The target surface covered by the binder is a patch of helices and connecting loops, where methionine, leucine and valine side chains lie among polar and charged ones. It belongs to a Sel1 repeat family protein from Jiella, and the sequence shown may be just one domain. The binder is a nanobody (VHH) of 120 residues. All structures and outcomes are computed, so every statement about binding rests on prediction rather than experiment.

Target sequence: MDIQGFLASVENGGAYVEADLLVDLGMRAALGRDGGVDLVSAHMYFNLADRKGAAGAAVYRQDVAQQMTRAEIVQALKAARHWLSLH

Starting nanobody: QVQLQESGGGLVQAGGSLRLSCAASGSILSLYNAGWYRQAPGKQRELVAAIMRLGITDYANSVKGRFTISRDNAANTVYLQMNSLKPEDTAVYYCNVPARKSDDPAREYWGQGTQVTVSS

Backbone model:
């Protein structure tokens, strides 16, 4: 699931997203489980999971960040802020 | 420029084991996530196993407990150990490194594939 699919899912029916789900979504995005690697989404998911206290999420976020450009990291941070503004 | 080459495929009886290798030109595999995909005739290509740069792994449900992905960053190589092979594991196996987001068009890097055939 990409950033737009995640945001639409939260907006349409989910008021709560558990940290475990966010880690799983980040792993799927980082490892290409849903049709390709999406590091921007992975960073966003791990950032949000870390904010909710998921163990290991900060390490996963750092791992993907080292593979990303600065512009991609800015994009991921904007996506995380957008998600937080909806909740 | 990344060049990926798989090796280690072949014919094996059910219950047997194979170890696939993916070697890359340059040091690219130490810097990025990598994965193994497979495609059987008439089916869509599916992810088998993936490994993050720091060694975190994930697997398709159909191979959990039987397959192990690993990496040797000094050798710039990624491996897939396949144990307890079943006829349904028969496929061409591909190594993959994700495309950089800045590419236009975005390009993933793929090897040519190695055939794995598991007979009953």
């Amino acid at each position: 699931m990409d950033i737009q699919g995640f945001l639409a899912s939260v907006e349409n029916g989910g008021a709560y997203v558990e940290a475990d789900l966010l880690v799983d979504l980040g792993m799927r995005a980082a490892l290409g489980r849903d049709g390709g690697v999406d590091l921007v989404s992975a960073h966003m998911y791990f950032n949000l999971a870390d904010r909710k206290g998921a163990a290991g999420a900060a390490v996963y976020r750092q791992d993907v960040a080292q593979q990303m450009t600065r512009a991609e990291i800015v994009q991921a941070l904007k996506a995380a802020r957008h998600w937080l503004s909806l909740h | 420029q990344v060049q990926l080459q798989e090796s280690g495929g072949g014919l094996v009886q059910a219950g047997g084991s194979l170890r696939l290798s993916c070697a890359a030109s340059g040091s690219i595999l130490s810097l990025y996530n990598a994965g193994w995909y497979r495609q059987a005739p008439g089916k869509q290509r599916e992810l088998v196993a993936a490994i993050m740069r720091l060694g975190i792994t994930d697997y398709a449900n159909s191979v959990k407990g039987r397959f192990t992905i690993s990496r040797d960053n000094a050798a710039n190589t990624v491996y897939l150990q396949m144990n307890s092979l079943k006829p349904e594991d028969t496929a061409v196996y591909y190594c993959n490194v994700p495309a950089r987001k800045s590419d236009d068009p975005a390009r993933e890097y793929w090897g040519q594939g190695t055939q794995v055939t598991v007979s009953s």

Numbering runs sequentially along each chain and follows no antibody scheme. Every substitution is in the nanobody. Each trial is built on and compared with the reference, the best design so far. The first reference is the starting nanobody, which has no reliably predicted position on the target.

## Trial 1

P98->L, in CDR3, underperforms the reference in silico. Leucine frees the backbone from the proline ring and offers a longer hydrophobic side chain, but neither version docks convincingly, so no contact can explain the decline.

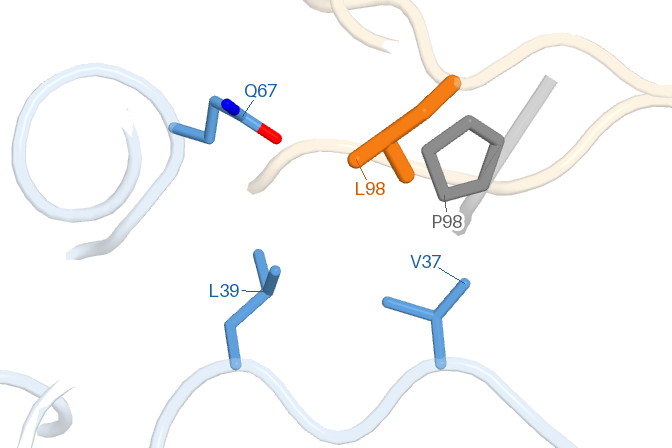
P98->L near target V37, L39 and Q67, with the old binder laid onto the new pose; in the close-ups, old side chains are gray, new ones orange and target residues blue. Throughout, dashed lines are the polar contacts of just the one model drawn; the description keeps to bonds found in a majority of the models.

## Trial 2

M52->L/P98->T/K101->A also underperforms in silico. The set puts a branched side chain in CDR2, and replaces a proline and removes a positive charge in CDR3. The binder's placement stays uncertain, and the three effects cannot be separated.

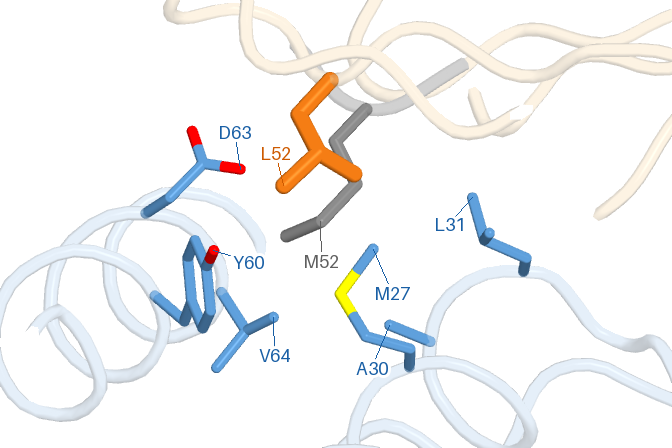
M52->L with target M27, A30, L31, Y60, D63 and V64.

## Trial 3

With D58->E in CDR2, the design outperforms the reference in silico. A credible complex now emerges, in which binder E58 packs against target M27 and L31 and forms a salt bridge with target R33. Glutamate keeps the charge of aspartate and adds one methylene, which plausibly helps it lie along the hydrophobic residues while reaching the arginine. The carboxylate also sits near target D24, a possible source of repulsion. E58 is carried forward in the new reference.

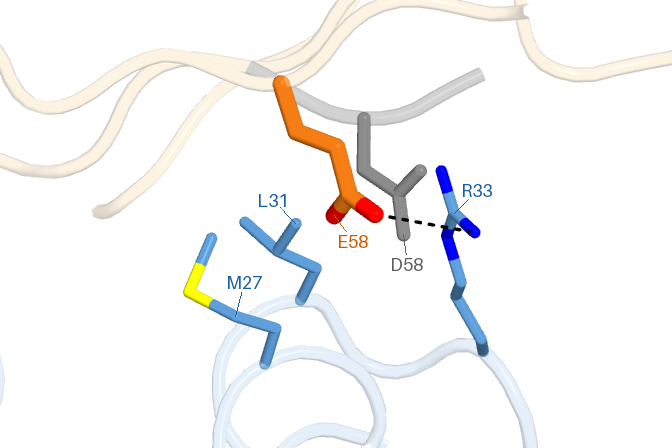
D58->E with target M27, L31 and R33.

## Trial 4

R53->T/A99->Q/K101->L performs on a par with the reference in silico. In CDR2, binder R53 hydrogen-bonds to the backbone of target Q66 and packs against Q67. Threonine keeps that packing and bonds to target D63 and Q66. In CDR3, positions 99 and 101 retain their backbone-to-backbone hydrogen bonds with target V37, although L101 loses the lysine's contact with target D38. Such bonds need no particular side chain, which may explain the tolerance. The reference is unchanged.

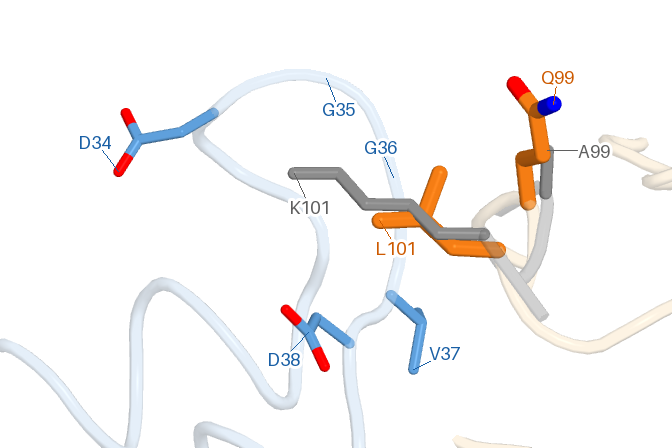
K101->L and A99->Q beside target D34, G35, G36, V37 and D38.

## Trial 5

L31->K, in CDR1, makes no appreciable difference in silico. Both side chains only graze target Q67, so the new charge probably has little to act on. Binder L54 loses its packing against target Q66 at no evident cost, and the reference stands.

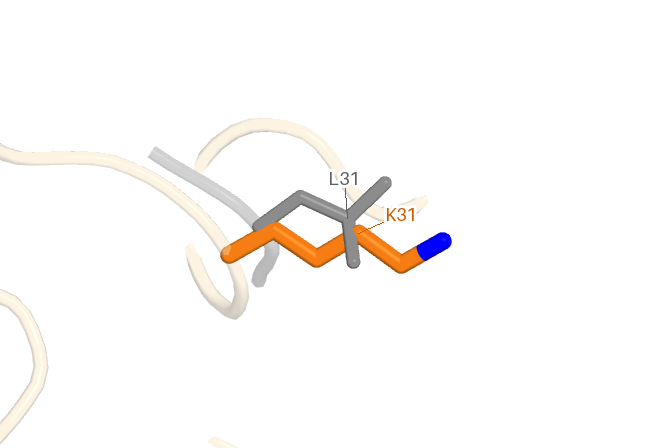
L31->K in the binder, with no target residue close enough to be drawn.

## Trial 6

The combination M52->F/L54->Y/A99->G underperforms in silico. In the reference, binder M52 packs against target M27 and D63, L54 rests on target D63 and Q66, and A99 pairs its backbone with target V37. The variant has no dependable docking mode. Two aromatic rings may crowd the contact between CDR2 and the target helices, or glycine may loosen CDR3, but the trial cannot distinguish these causes.

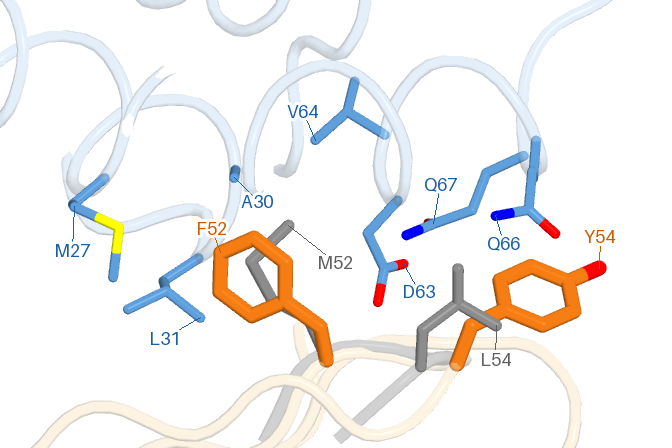
M52->F and L54->Y with target M27, A30, L31, D63, V64, Q66 and Q67.

## Trial 7

R53->K roughly matches the reference in silico and is not retained. Lysine still packs against target Q67. The arginine's hydrogen bond to the backbone of target Q66 gives way to one from the binder's own backbone to target D63. Together with the threonine of trial 4, this suggests that arginine is dispensable here.

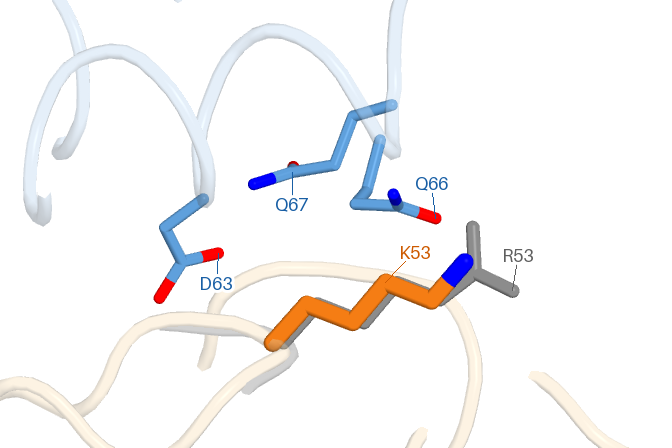
R53->K with target D63, Q66 and Q67.

## Trial 8

M52->R underperforms by a wide margin in silico. The methionine's packing against target M27 and D63 gives way to a complex too uncertain to interpret. Although the aspartate might seem a good partner for arginine, the position also faces the hydrophobic target M27, and enclosing a large charged group there is probably costly. This lone substitution ties the loss directly to position 52.

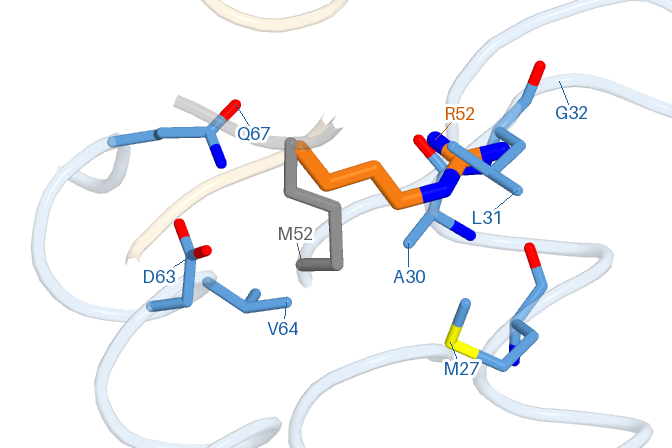
M52->R near target M27, A30, L31, D63, V64 and Q67, with the variant laid onto the earlier design's pose.

## Trial 9

For Y32->K/N33->D/K101->E, the result is a large underperformance in silico. Binder Y32 has no persistent target contact to lose, but N33 hydrogen-bonds to target Q67 and the backbone of target A30, and K101 lies along target G36, V37 and D38. The variant cannot be placed with confidence. Aspartate lacks the side-chain hydrogen-bond donor of asparagine, and glutamate at 101 would bring a like charge toward target D38. Either could contribute.

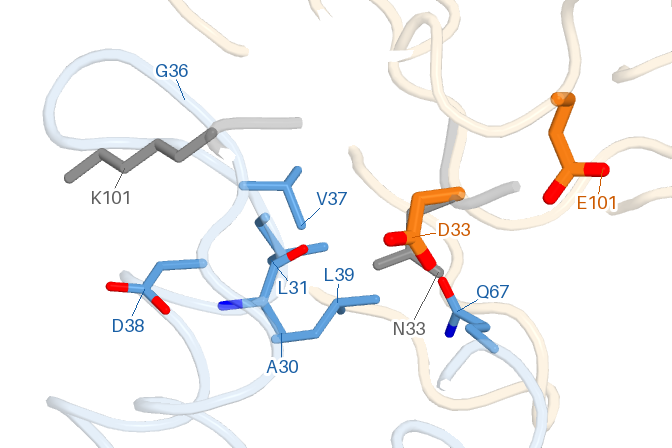
K101->E and N33->D near target A30, L31, V37, D38 and Q67, with the variant laid onto the earlier design's pose.

## Trial 10

In silico, N33->D/I56->L/E58->N underperforms the reference. Besides changing the CDR1 amide again, it reshapes binder I56, which packs against target V59, Y60 and D63, and removes the charge that pairs with target R33. No well-defined complex remains. Losing the glutamate that helped in trial 3 is a plausible cause, though it is not isolated here.

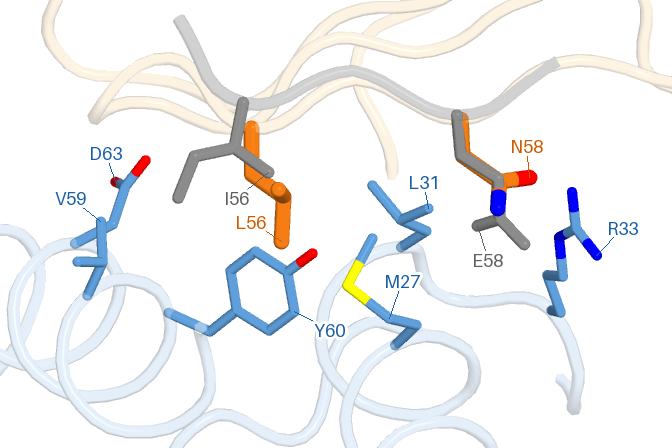
I56->L and E58->N near target M27, L31, R33, V59, Y60 and D63, with the variant laid onto the earlier design's pose.

## Trial 11

N33->Y/R100->L/K101->L underperforms in silico as well. Binder R100 packs against target V37 and hydrogen-bonds to the backbone of target Q67, a bond that a leucine side chain cannot make. Tyrosine may also be too bulky for the asparagine's place beside target A30 and Q67. The variant's position is unresolved, but since L101 is tolerated in trial 4, suspicion falls mainly on the other two substitutions.

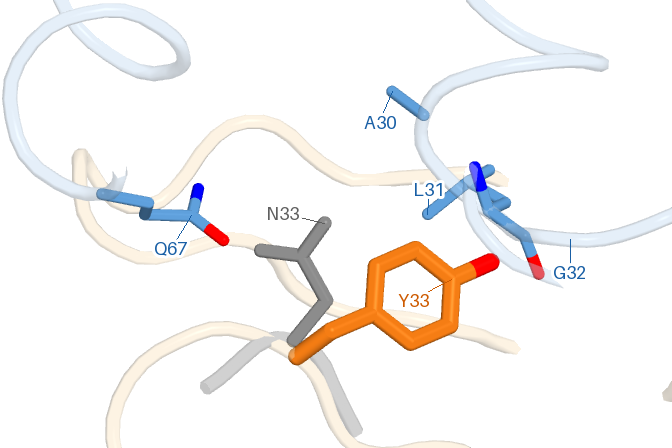
N33->Y near target A30, L31, G32 and Q67, with the variant laid onto the earlier design's pose.

## Trial 12

The set N33->T/M52->L/R53->I underperforms the reference in silico. It puts branched side chains at three positions that together contact target M27, A30, D63, Q66 and Q67, and the docking becomes unreliable. Leucine may fit less well than the flexible methionine, given the sensitivity of position 52 in trial 8, but no single substitution can be blamed.

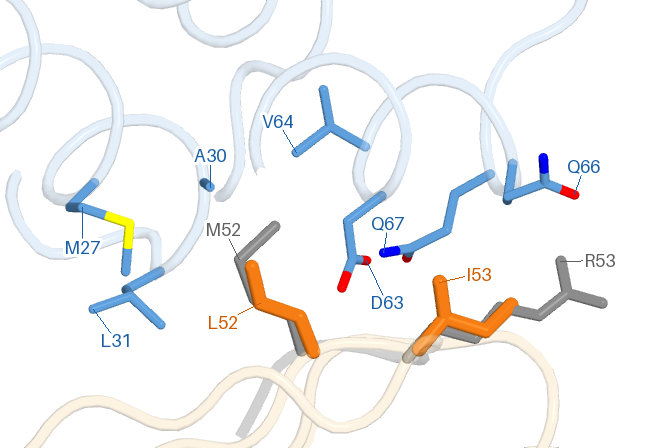
M52->L and R53->I with target M27, A30, L31, D63, V64, Q66 and Q67.

## Trial 13

L54->Q/E58->R/P98->Y sharply underperforms in silico. Binder L54, which packs on target D63 and Q66, becomes polar, and P98, which rests against target V37, becomes a large aromatic residue. The charge at 58 is reversed, so that an arginine would face target R33. No trustworthy arrangement is found. Repulsion is a reasonable explanation, although either of the other changes could add to the loss.

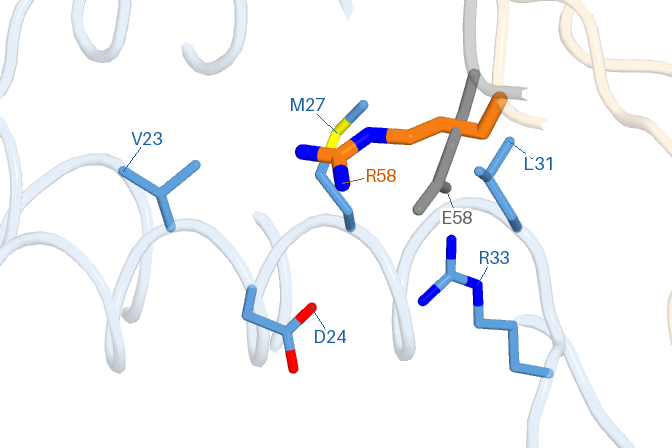
E58->R with target V23, D24, M27, L31 and R33.

## Trial 14

L31->Y leaves performance essentially unchanged in silico, and the reference is kept. Tyrosine merely brushes target Q67, as leucine and lysine do. With aliphatic, charged and aromatic side chains all faring alike, binder position 31 appears to lie at the margin of the interface.

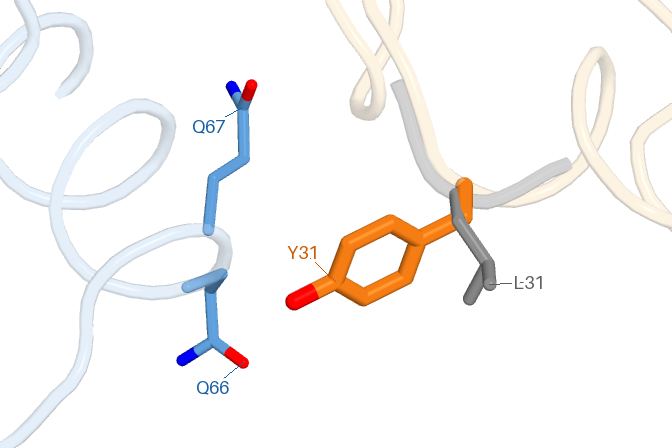
L31->Y near target Q66 and Q67.

## Trial 15

N33->T/R53->V/E108->I outperforms the reference in silico by a large margin. Binder T33 gives up the asparagine's bond to target A30 and engages target Q67 through both side chain and backbone. V53 packs against target Q66 and Q67 while its backbone bonds to target D63. Position 108, in CDR3, has no lasting target contact either before or after.

Nearby, binder L54 gains contact with target Q62, R100 reaches target L39, and E58 is no longer close to target D24. Binder L47 moves from target R33 to target L31, with which binder A50 loses contact. Compact side chains may let the loops settle more favorably against the helix, but none of the three can be credited alone. T33 also occurs in the underperforming set of trial 12, and the backbone bond to target D63 appears without benefit in trials 4 and 7. All three substitutions enter the new reference.

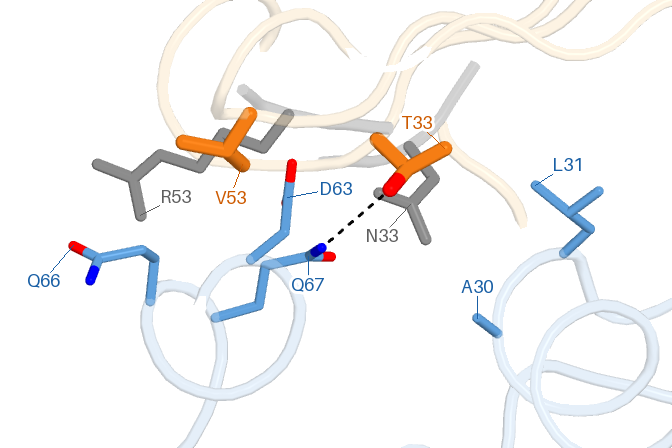
R53->V and N33->T with target A30, L31, D63, Q66 and Q67.

## Trial 16

P98->I strongly outperforms the reference in silico. Proline packs only against target V37, whereas isoleucine contacts both V37 and L31 of the target and makes a backbone hydrogen bond to target Q67. Replacing proline frees a backbone NH, and the side chain plausibly fills the space between the two hydrophobic residues.

The binder shifts, so that its A50 returns to target L31, E58 hydrogen-bonds to target Y60, and A106 packs against target L39. Binder T33 loses its bonds to target Q67, and L47 leaves target L31. Leucine at 98 underperforms in trial 1, as do the sets containing threonine or tyrosine, so removing proline is not enough in itself. The gain may depend on the shape of isoleucine, on the substitutions acquired since, or on both. I98 is carried forward.

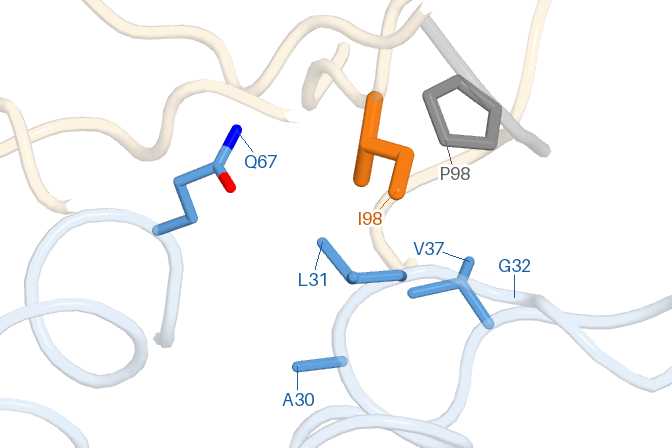
P98->I with target A30, L31, G32, V37 and Q67.

## Trial 17

With L54->D, the design heavily underperforms in silico. Leucine packs against target Q62, D63 and Q66, and its backbone bonds to D63. Aspartate would remove that nonpolar surface and set a negative charge beside target D63, which probably disfavors the original arrangement. The binder is modelled in a different orientation, where D54 forms a salt bridge with target R28, but this does not make up for the loss.

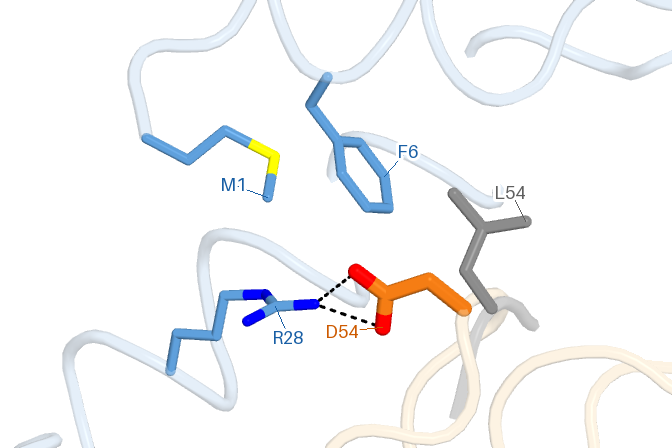
L54->D with target M1, F6 and R28, with the old binder laid onto the new pose.

## Trial 18

Y32->T/L54->T/I108->Y likewise underperforms greatly in silico, leaving the binding mode undetermined. In the reference, binder Y32 only skims target Q67, and I108 lightly touches target L31, G32 and V37. L54 has the most substantial contacts of the three, so shortening it to a polar threonine is the likeliest cause, in line with trial 17. Crowding by tyrosine at 108 remains possible.

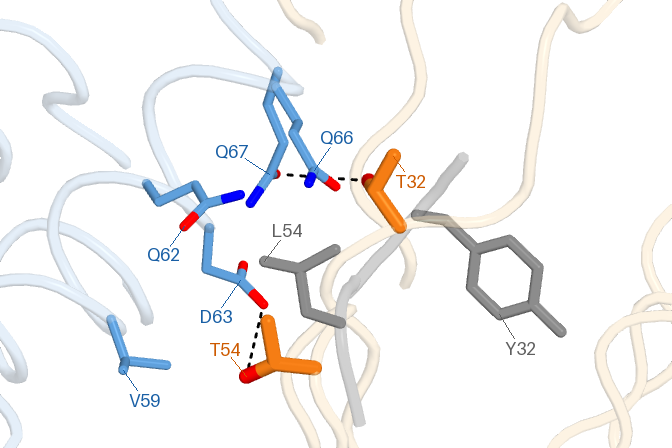
L54->T and Y32->T with target V59, Q62, D63, Q66 and Q67.

## Trial 19

Y32->M comes out about level with the reference in silico and is not kept. Methionine, like tyrosine, makes only glancing contact with target Q67. Binder T33 regains a backbone bond to that glutamine and L47 packs against target R33, while E58 loses its bond to target Y60. These small exchanges have no clear net effect.

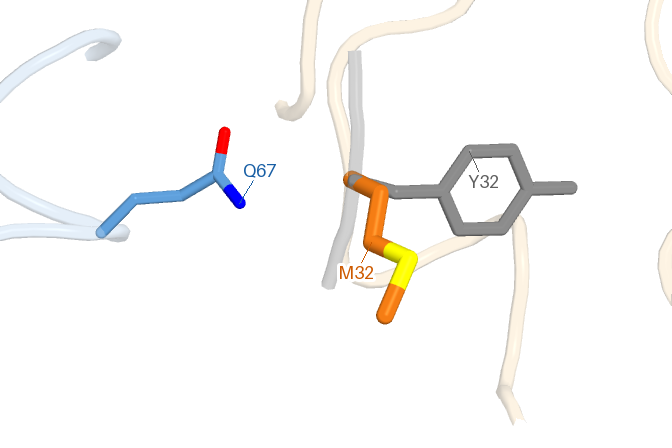
Y32->M near target Q67.

## Final design and target preferences

The best design is the reference from trial 16, which carries N33->T/R53->V/D58->E/P98->I/E108->I. It far outperforms the starting nanobody in silico, and its interface is predicted with confidence.

Final sequence: QVQLQESGGGLVQAGGSLRLSCAASGSILSLYTAGWYRQAPGKQRELVAAIMVLGITEYANSVKGRFTISRDNAANTVYLQMNSLKPEDTAVYYCNVIARKSDDPARIYWGQGTQVTVSS

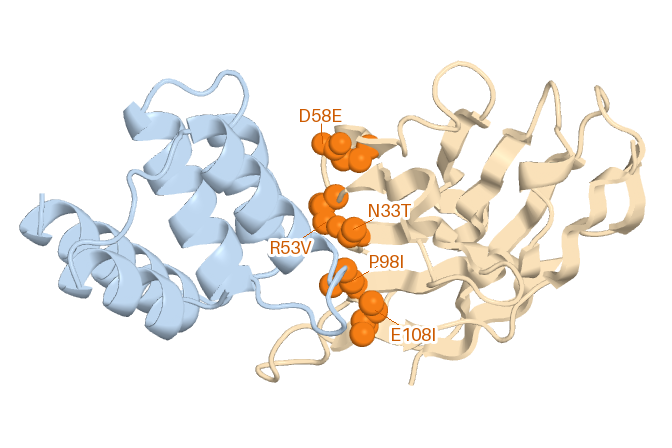
The whole final complex, with the target in pale blue, the binder in pale orange and the side chains that differ from the start as orange spheres.

The predictions favor a largely nonpolar CDR2 laid against the target helices. Binder M52 covers target M27 and D63, V53 and L54 pack along target Q62 to Q67, and I56 meets target V59, Y60 and D63. Although much of this surface is polar, it is met by aliphatic side chains, with the backbones of V53 and L54 supplying hydrogen bonds to target D63. Glutamate is preferred to aspartate at binder position 58, where it finally packs against target M27 and bonds to target Y60.

In CDR3, the predictions favor isoleucine at 98, against target L31 and V37. They also support keeping R100, which packs against target Q67, bonds to its backbone and forms a salt bridge with target E72. Binder A106 touches target L39, while target L31 receives packing from binder A50 and a hydrogen bond to its backbone from framework Y37. T33, V53 and I108 are supported only as a group, and binder positions 31 and 32 tolerate the single substitutions tried.

The clearest things to avoid for predicted binding are arginine at 52 and aspartate at 54, both of which put a charge in place of hydrophobic packing. Less certainly, because they appear only in combinations, the predictions also disfavor aromatic rings at 33, 52, 54 or 98, aspartate at 33, and removal or reversal of the negative charge at 58.